# Design review: an antibody Fv against a mannose PTS component

The target is the PTS system mannose-specific IIAB component from Ligilactobacillus salivarius.

Target sequence: MFGILVATHGNFAEGIKDSVDMILGEQSQFETMGLKRGQLAEDFGNVIHEKAEELLDKSENKELFILTDLFSATPYNQSVLVAHKLLENKEAKSIKIVTGVNLPLLIEVINGRMLGKDFEDIKNDTISAGENGIIEFFDMLKSKGINR

Starting heavy chain (HC) and light chain (LC), each numbered sequentially: VH: DVQLQESGPSLVKPSQTLSLTCSVTGDPSSRGLSSWIRKFPGNRLEYMGYVTVLGRISYNPSLKSRISITRDTSKNQYYLDLNSVTTEDTATYYCANYLDKYWGQGTLVTVSA VL: DIVLTQSPATLSVTPGNSVSLSCRASQSVEDYLHWYQQKSHESPRLLIKYASELESGIPSRFRGRGRGTRFRLSINSVETEDFGMYFCQQIYNGQITFGGGTKLEIK

Here is the predicted structure of the unmutated complex.
Amino acid sequence: MFGILVATHGNFAEGIKDSVDMILGEQSQFETMGLKRGQLAEDFGNVIHEKAEELLDKSENKELFILTDLFSATPYNQSVLVAHKLLENKEAKSIKIVTGVNLPLLIEVINGRMLGKDFEDIKNDTISAGENGIIEFFDMLKSKGINR
Amino acid sequence: DVQLQESGPSLVKPSQTLSLTCSVTGDPSSRGLSSWIRKFPGNRLEYMGYVTVLGRISYNPSLKSRISITRDTSKNQYYLDLNSVTTEDTATYYCANYLDKYWGQGTLVTVSA
Amino acid sequence: DIVLTQSPATLSVTPGNSVSLSCRASQSVEDYLHWYQQKSHESPRLLIKYASELESGIPSRFRGRGRGTRFRLSINSVETEDFGMYFCQQIYNGQITFGGGTKLEIK
């Protein structure tokens, strides 16, 4: 099965893993890391690289799903650099990188993996799940015709 | 600990709808796929369908025309409806959450004229 | 349609000996194969996930291996509590099926 790596600022990756463990139970081939205050971007990137290689060693199809928080920030930028190296060196066959991780998004990745879904389909389903999991209550009432 | 318990009739007549309820109690941290599985006489297991924590539903294609799985998250329950049953639907029915390794005790449903 | 064929149908063993149970898939399921135990008058219990990953709380004498179409469940030094039915299950590309089972019984 493919590996899952969550890379974020601070303790967010650990926190969202804790929520996943609560809802779905403990997951294998699932690693987290957080950028620490004062940590150099390259040092963070080296840790991403090491964890990605460990996950790929266990993945039969050499597939890796990376989730990050902010687009264009250090966790994302370093993940992109690592993914390029791993694909160029053929240590990975396919890598997905999705930003803006939230709990519905991450749950969809894990469920798709458990169900043996196609790796490309999981990527599309996860983005949709993340977006659809964000609802403003009163807007939801309006869309259902409940304006009172 | 998570506990699952099937409830519903033990006897159903042919052509009727078999309706079962799975009640989930205990620690909510063990909620994975919510599924229905049945065991026929002779120890054959058949996966019937599931609903995910996000509400996605999937059915075994051989049952797709007759099966409905729904849930009520406010009651921590999910349901099986199997329409137009025959004697071939006689089985022990389990609800399960197999991401979290939990199964109900099973309920025997006999379809008999 | 992915068919799982388990063999043997029945396996008789003296406690203390080791056994190996086979599950063969009609097409590749990669490592998306899982193993369950069901004892008499009990519900199924998950033993092995993803071909080789031991479920939490399962004794280390249980071991799974294989990929693609050929899978095995091994039990080192069978204990009296291990007798019962063993099922493989595949969850691959939207299909979920079980094997026909292997009955492990005392010799």

Every structure and binding effect described here is computed, not measured.

## Trial 1

HC L99->A/HC D100->F/LC I91->V leaves predicted binding about unchanged, so the starting design remains the reference. In CDR-H3, HC A99 still rests against target M114, and position 100 makes no steady contact with either side chain. In CDR-L3, LC V91 meets target L115 as isoleucine does. Both hydrophobic contacts appear to tolerate a smaller side chain.

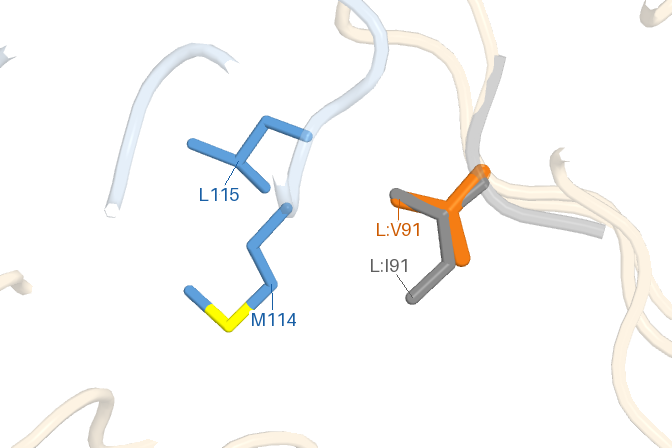
LC I91->V, with the old side chain gray, the new one orange, and target M114 and L115 blue. Only one of the repeated predictions is pictured each time, with dashes for its possible hydrogen bonds; the description keeps to bonds found in a majority of the models.

## Trial 2

HC V53->S/LC Y32->M/LC E53->T is predicted to bind far more weakly. In the reference, HC V53 lies against target I107, LC Y32 against target M1 and G116, and LC E53 hydrogen-bonds to target S28. The mutant cannot be placed reliably, so its contacts are unknown. Losing a hydrophobic side chain or an aromatic ring could be costly, but the effects cannot be separated.

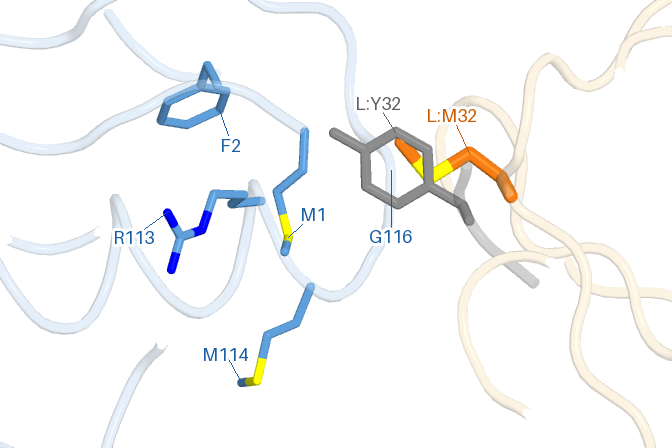
LC Y32->M beside target M1, R113 and G116.

## Trial 3

HC R31->F/HC L33->M/LC E53->S is expected neither to help nor to hurt, and is not kept. In CDR-H1, HC F31 loses arginine's faint contact with target I23 and L24, while HC M33 keeps target L115 but leaves M114. LC S53 gives up the hydrogen bond to target S28, which suggests that this bond is dispensable.

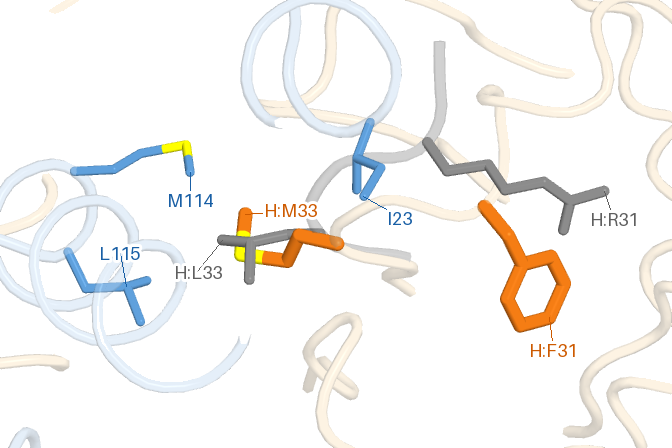
HC L33->M/HC R31->F with target I23, M114 and L115.

## Trial 4

HC L33->P/LC Y32->V is a much poorer predicted binder. It removes the leucine that covers target M114 and L115 and the ring that meets target M1 and G116, and no trustworthy model of the complex emerges. Proline may distort CDR-H1, and valine may be too short to replace tyrosine in CDR-L1. As in trial 2, a large loss accompanies removal of that ring.

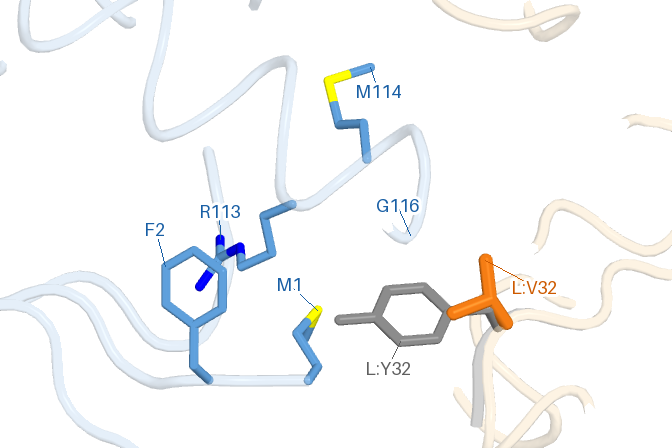
LC Y32->V near target M1, R113 and G116.

## Trial 5

LC E30->R/LC I91->V is predicted to bind more tightly and becomes the reference. In CDR-L1, LC R30 trades glutamate's hydrogen bond to target N61 for one to the backbone of target G116. LC V91 stays against target L115, and LC Y32 gains a hydrogen bond to the backbone of target R113. These bonds may seat the loop better, although neither mutation is tested alone.

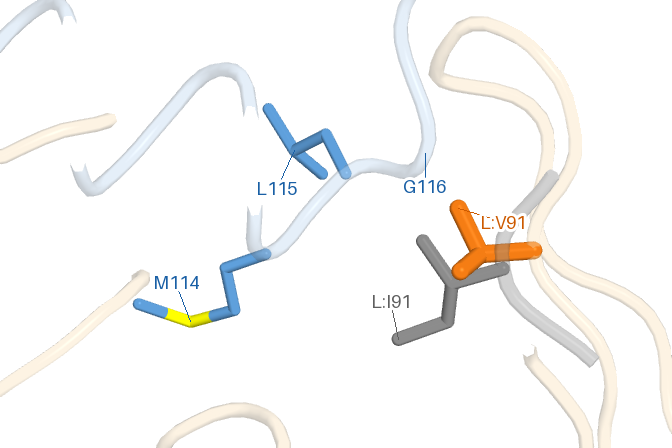
LC I91->V with target M114, L115 and G116.

## Trial 6

HC R31->L/LC D31->K/LC Y50->F is predicted to diminish binding. LC K31 replaces an acid uncomfortably close to target E60 and leans on that residue, but loses the hydrogen bond to the target M1 backbone. LC F50 still contacts M1. The bonds from LC R30 and Y32 to the target backbone also disappear.

Several gains apparently fail to compensate: HC L31 and S29 bond to the backbone of target I23 and M22 respectively, HC Y98 reaches target L24, and LC R30 forms a salt bridge with target E63.

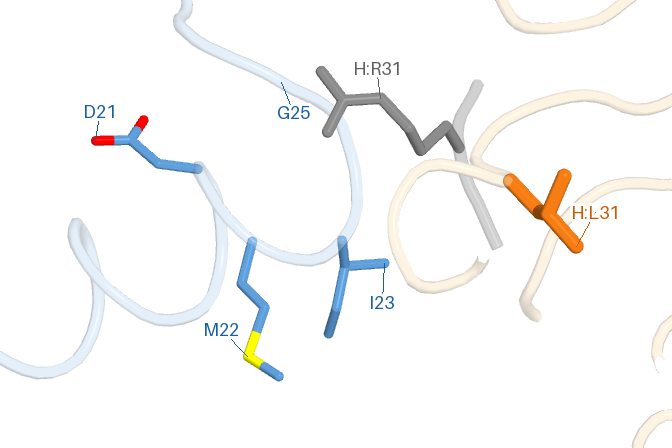
HC R31->L beside target M22, I23 and G25.

## Trial 7

LC D31->N/LC Y50->I is expected to hurt binding. Asparagine removes the like charge near target E60, but only grazes E60 and M1 and loses the bond to the M1 backbone. In CDR-L2, LC I50 keeps contact with M1. HC Y98 shifts from target M114 to L24, and LC Y32 loses its bond to target R113. Together with trial 6, this suggests that removing the negative charge does not guarantee a gain.

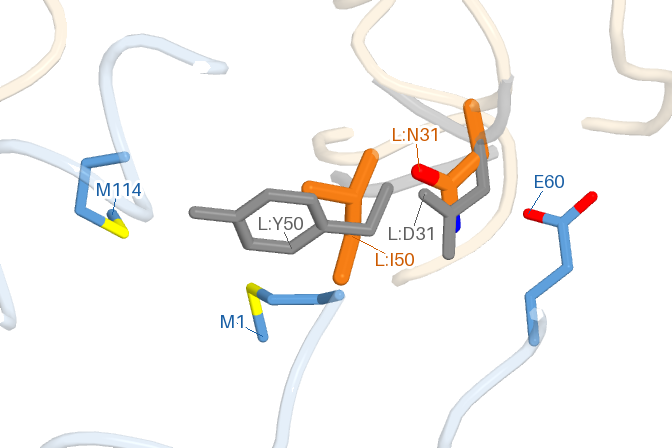
LC D31->N/LC Y50->I with target M1, E60 and M114.

## Trial 8

With HC R31->W/HC L99->G/LC Y32->F, predicted binding holds level, and the reference stands. HC W31 only brushes target I23, and HC G99 retains little contact with target M114. LC F32 still sits against target M1 and G116 but lacks the hydroxyl that bonds to R113, so the ring seems to be the useful part. LC R30 leaves target G116 for a salt bridge with E60.

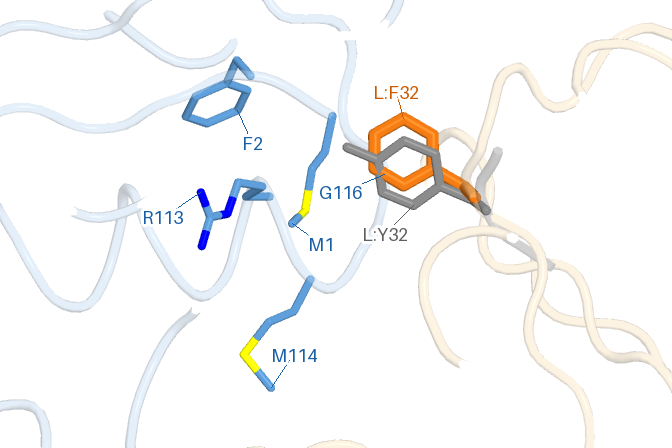
LC Y32->F beside target M1, R113 and G116.

## Trial 9

HC R56->K/LC R30->E/LC Y32->F is a comparable predicted binder and is not carried forward. In CDR-H2, HC K56 preserves the salt bridge to target E108, without arginine's additional packing. LC E30 returns from target G116 to N61, and LC F32 keeps the ring contacts. Reversing the charge at LC 30 brings no net cost here, which cautions against crediting trial 5 to arginine alone.

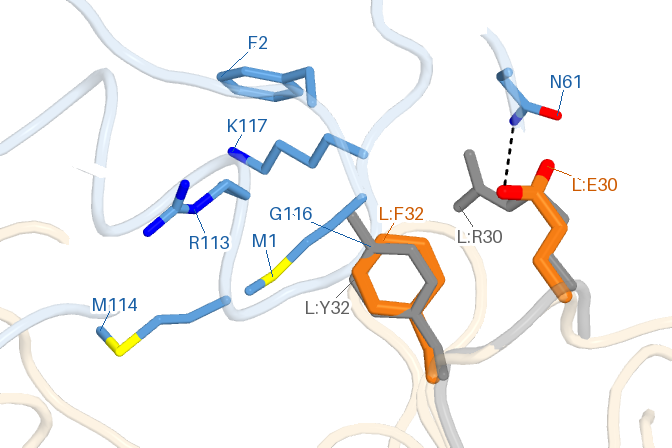
LC Y32->F/LC R30->E with target M1, N61, R113 and G116.

## Trial 10

HC S30->L/HC R56->L/LC I96->Q is predicted to diminish binding sharply. HC L56 cannot form the salt bridge to target E108, HC L30 loses serine's light contact with target M22 and I23, and LC Q96, like isoleucine, only skims target L115. LC R30 and Y32 lose their bonds to the target backbone, and LC V91 leaves L115. Since lysine is tolerated at HC 56, the missing positive charge is a plausible cause, though it is not isolated.

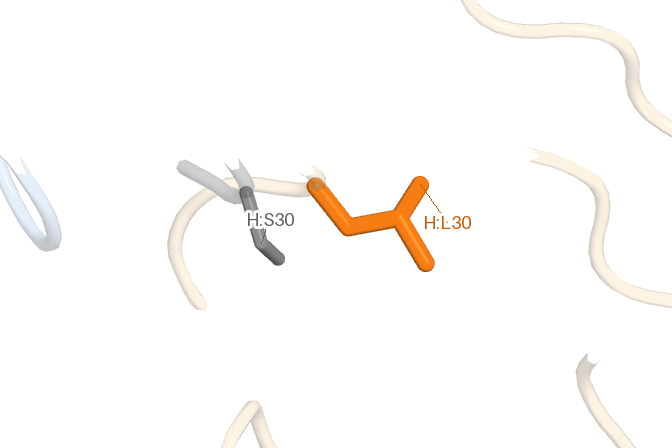
HC S30->L, with no target residue near enough to draw.

## Trial 11

HC S29->V/HC R31->W/LC D31->V is predicted to boost binding, and all three mutations enter the reference. HC W31 settles against target M22 and I23, which arginine hardly reaches, while HC V29 has no steady contact. LC V31 gives up a hydrogen bond but lies against both target M1 and E60 without charge repulsion.

HC G32 gains a backbone hydrogen bond with target I23, HC Y98 reaches target L24, and LC R30 switches from target G116 to a salt bridge with E60. HC L33 and Y98 both leave target M114. Better nonpolar contact may explain the gain, but the same tryptophan makes little contact in trial 8, so its fit seems to depend on context.

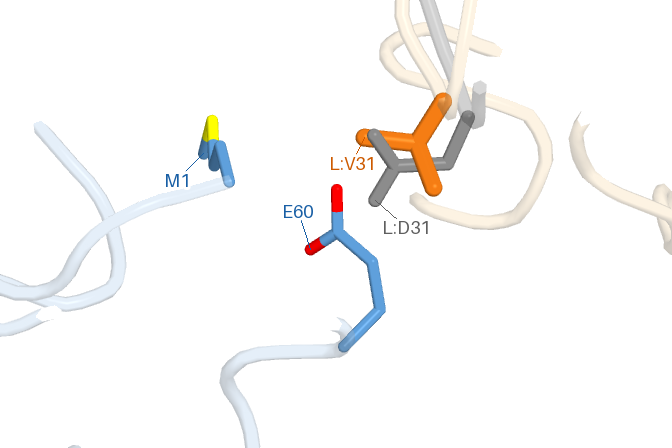
LC D31->V with target M1 and E60.

## Trial 12

HC Y98->R/HC L99->G/LC Y32->F makes little difference to predicted binding and is set aside. HC R98 exchanges tyrosine's contact with target L24 for a hydrogen bond to the target M22 backbone, possibly an even trade. HC G99 loses a marginal contact with target M114, while HC L33 moves from target L115 to M114. LC F32 again holds target M1 and G116.

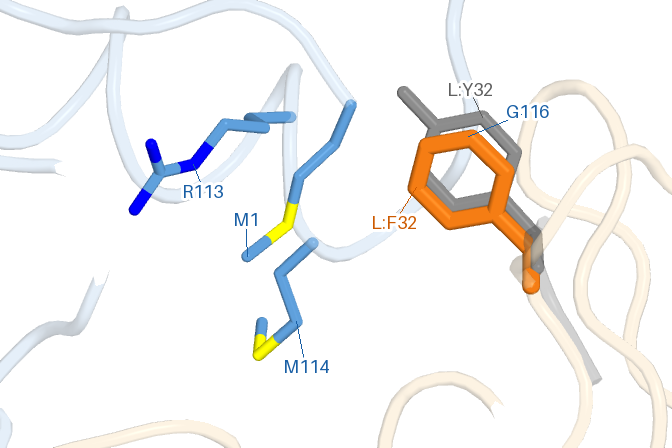
LC Y32->F near target M1, M114 and G116.

## Trial 13

HC G32->S/LC N93->K/LC G94->L is expected to hurt binding severely. In CDR-L3, LC K93 gains a salt bridge to target D118 and keeps its backbone bond with G116, but loses the one with L115. LC L94 retains its own backbone bond with target L115 and adds side-chain contact. Meanwhile, target I23 loses both its backbone bond to HC 32 and its contact with HC V53. One or both glycines may permit a close backbone fit that the added contacts cannot replace.

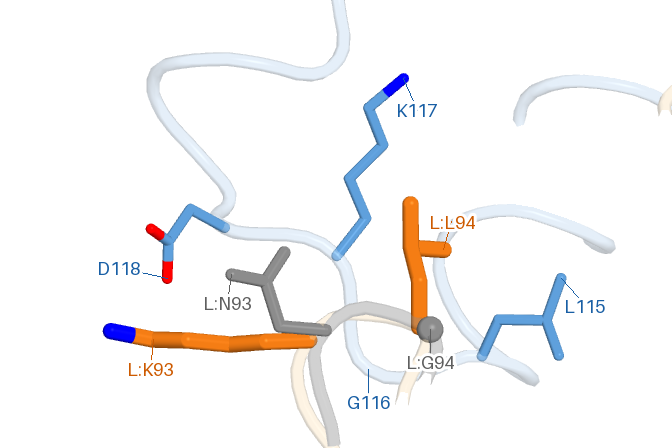
LC N93->K/LC G94->L beside target L115, G116, K117 and D118.

## Trial 14

HC L99->G/HC D100->F/LC Y32->F is a better predicted binder and takes over as the reference. The contacts do little to explain why. HC 99 remains marginal at target M114, HC 100 still has no steady contact, and LC F32 keeps target M1 and G116. HC L33 regains M114, but also does so in trial 12. That trial shares two of these mutations, which points to HC F100 or the retained HC Y98, although F100 accompanies no gain in trial 1.

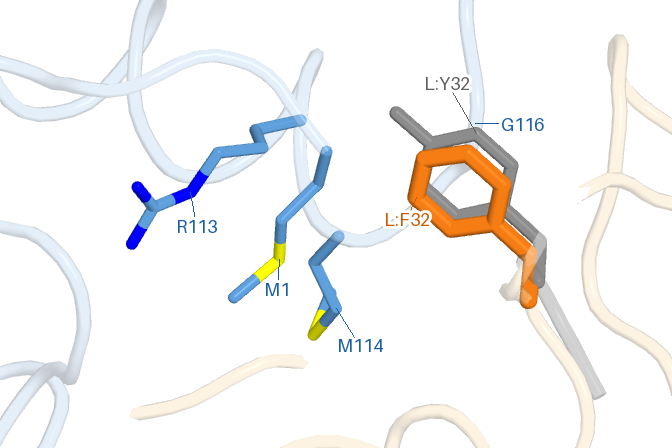
LC Y32->F with target M1, R113, M114 and G116.

## Trial 15

HC L54->F/HC Y98->R/HC G99->L is predicted to bind about as tightly as the reference, which stays in place. HC F54 covers target P104 and I107 as leucine does. HC R98 keeps contact with target L24 and adds hydrogen bonds to the M22 and I23 backbone. HC L99 restores packing against target M114, while HC V53 loses target I23. The added CDR-H3 contacts bring no net benefit.

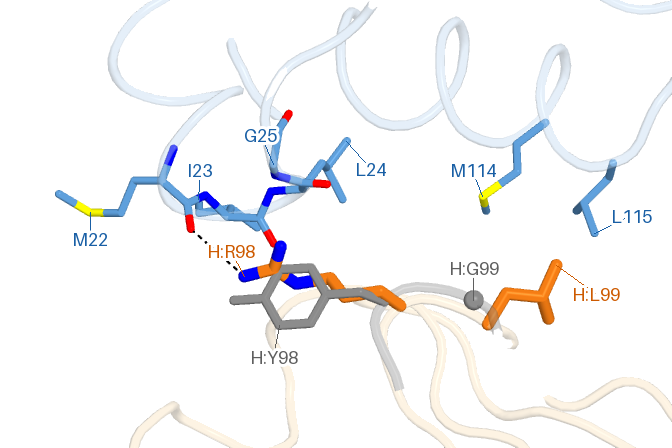
HC Y98->R/HC G99->L with target M22, I23, L24 and M114.

## Trial 16

LC R30->K/LC F32->L/LC Y92->W is predicted to bind much more weakly. LC K30 stays against target N61 but loses the salt bridges to E60 and E63, despite keeping its charge. LC L32 retains target G116, but both it and LC V31 lose target M1. The bulkier LC W92 only grazes target L115 and G116, whereas tyrosine rests on G116. Any of these could contribute, and loss of the ring at LC 32 again coincides with a large drop.

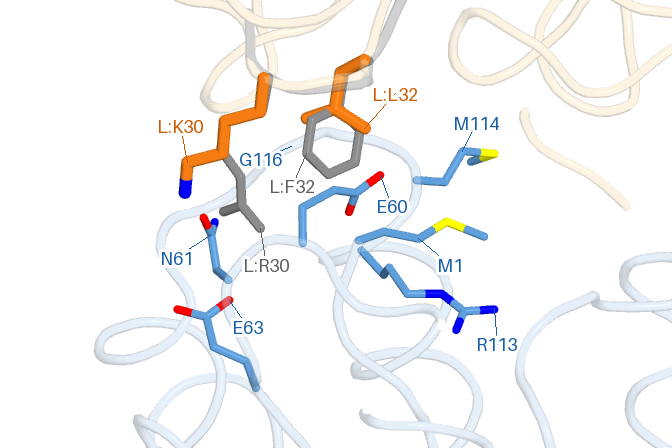
LC R30->K/LC F32->L with target M1, E60, N61, E63 and G116.

## The resulting design

The best design comes from trial 14 and is predicted to bind far more tightly than the start. It carries HC S29->V/R31->W/L99->G/D100->F and LC E30->R/D31->V/Y32->F/I91->V, accumulated in trials 5, 11 and 14.

Final sequences: VH: DVQLQESGPSLVKPSQTLSLTCSVTGDPVSWGLSSWIRKFPGNRLEYMGYVTVLGRISYNPSLKSRISITRDTSKNQYYLDLNSVTTEDTATYYCANYGFKYWGQGTLVTVSA VL: DIVLTQSPATLSVTPGNSVSLSCRASQSVRVFLHWYQQKSHESPRLLIKYASELESGIPSRFRGRGRGTRFRLSINSVETEDFGMYFCQQVYNGQITFGGGTKLEIK

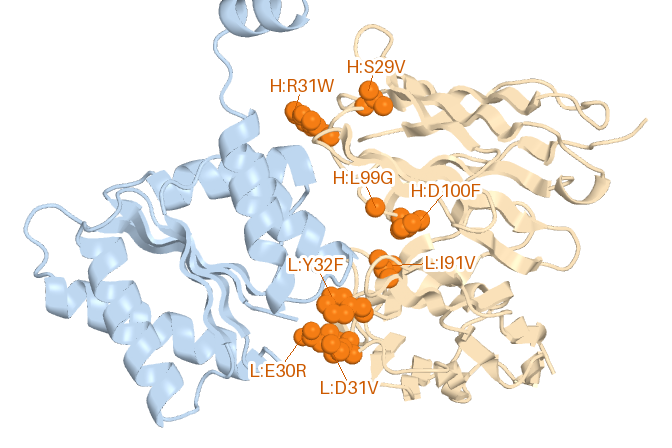
The final complex, with the target pale blue, the binder pale orange, and side chains that differ from the start as orange spheres.

## What the predictions favor

On the heavy chain, the predictions favor hydrophobic side chains against the target's helices: HC W31 on M22 and I23, HC V53 on I23 and I107, HC L54 on P104 and I107, HC L33 on M114, and HC Y50 on L115. They also favor arginine or lysine at HC 56, opposite target E108. CDR-H3 is more permissive, accepting tyrosine or arginine at 98 and leucine, alanine or glycine at 99.

On the light chain, they favor tyrosine or phenylalanine at LC 32 against target M1 and G116, with a small nonpolar LC V31 beside M1 and E60. LC R30 pairs with target E60 and E63, while LC V91, Y92 and the N93 backbone hold target L115 and G116.

The changes to avoid, all inferred from combined mutations, are a nonaromatic residue at LC 32, loss of the charge at HC 56, serine at HC 53 and proline at HC 33. Lysine and asparagine at LC 31 also appear only in poorer predicted binders. Keeping HC G32, LC N93 and LC G94 is the safer choice, since their backbone hydrogen bonds appear to matter more than added side-chain contacts.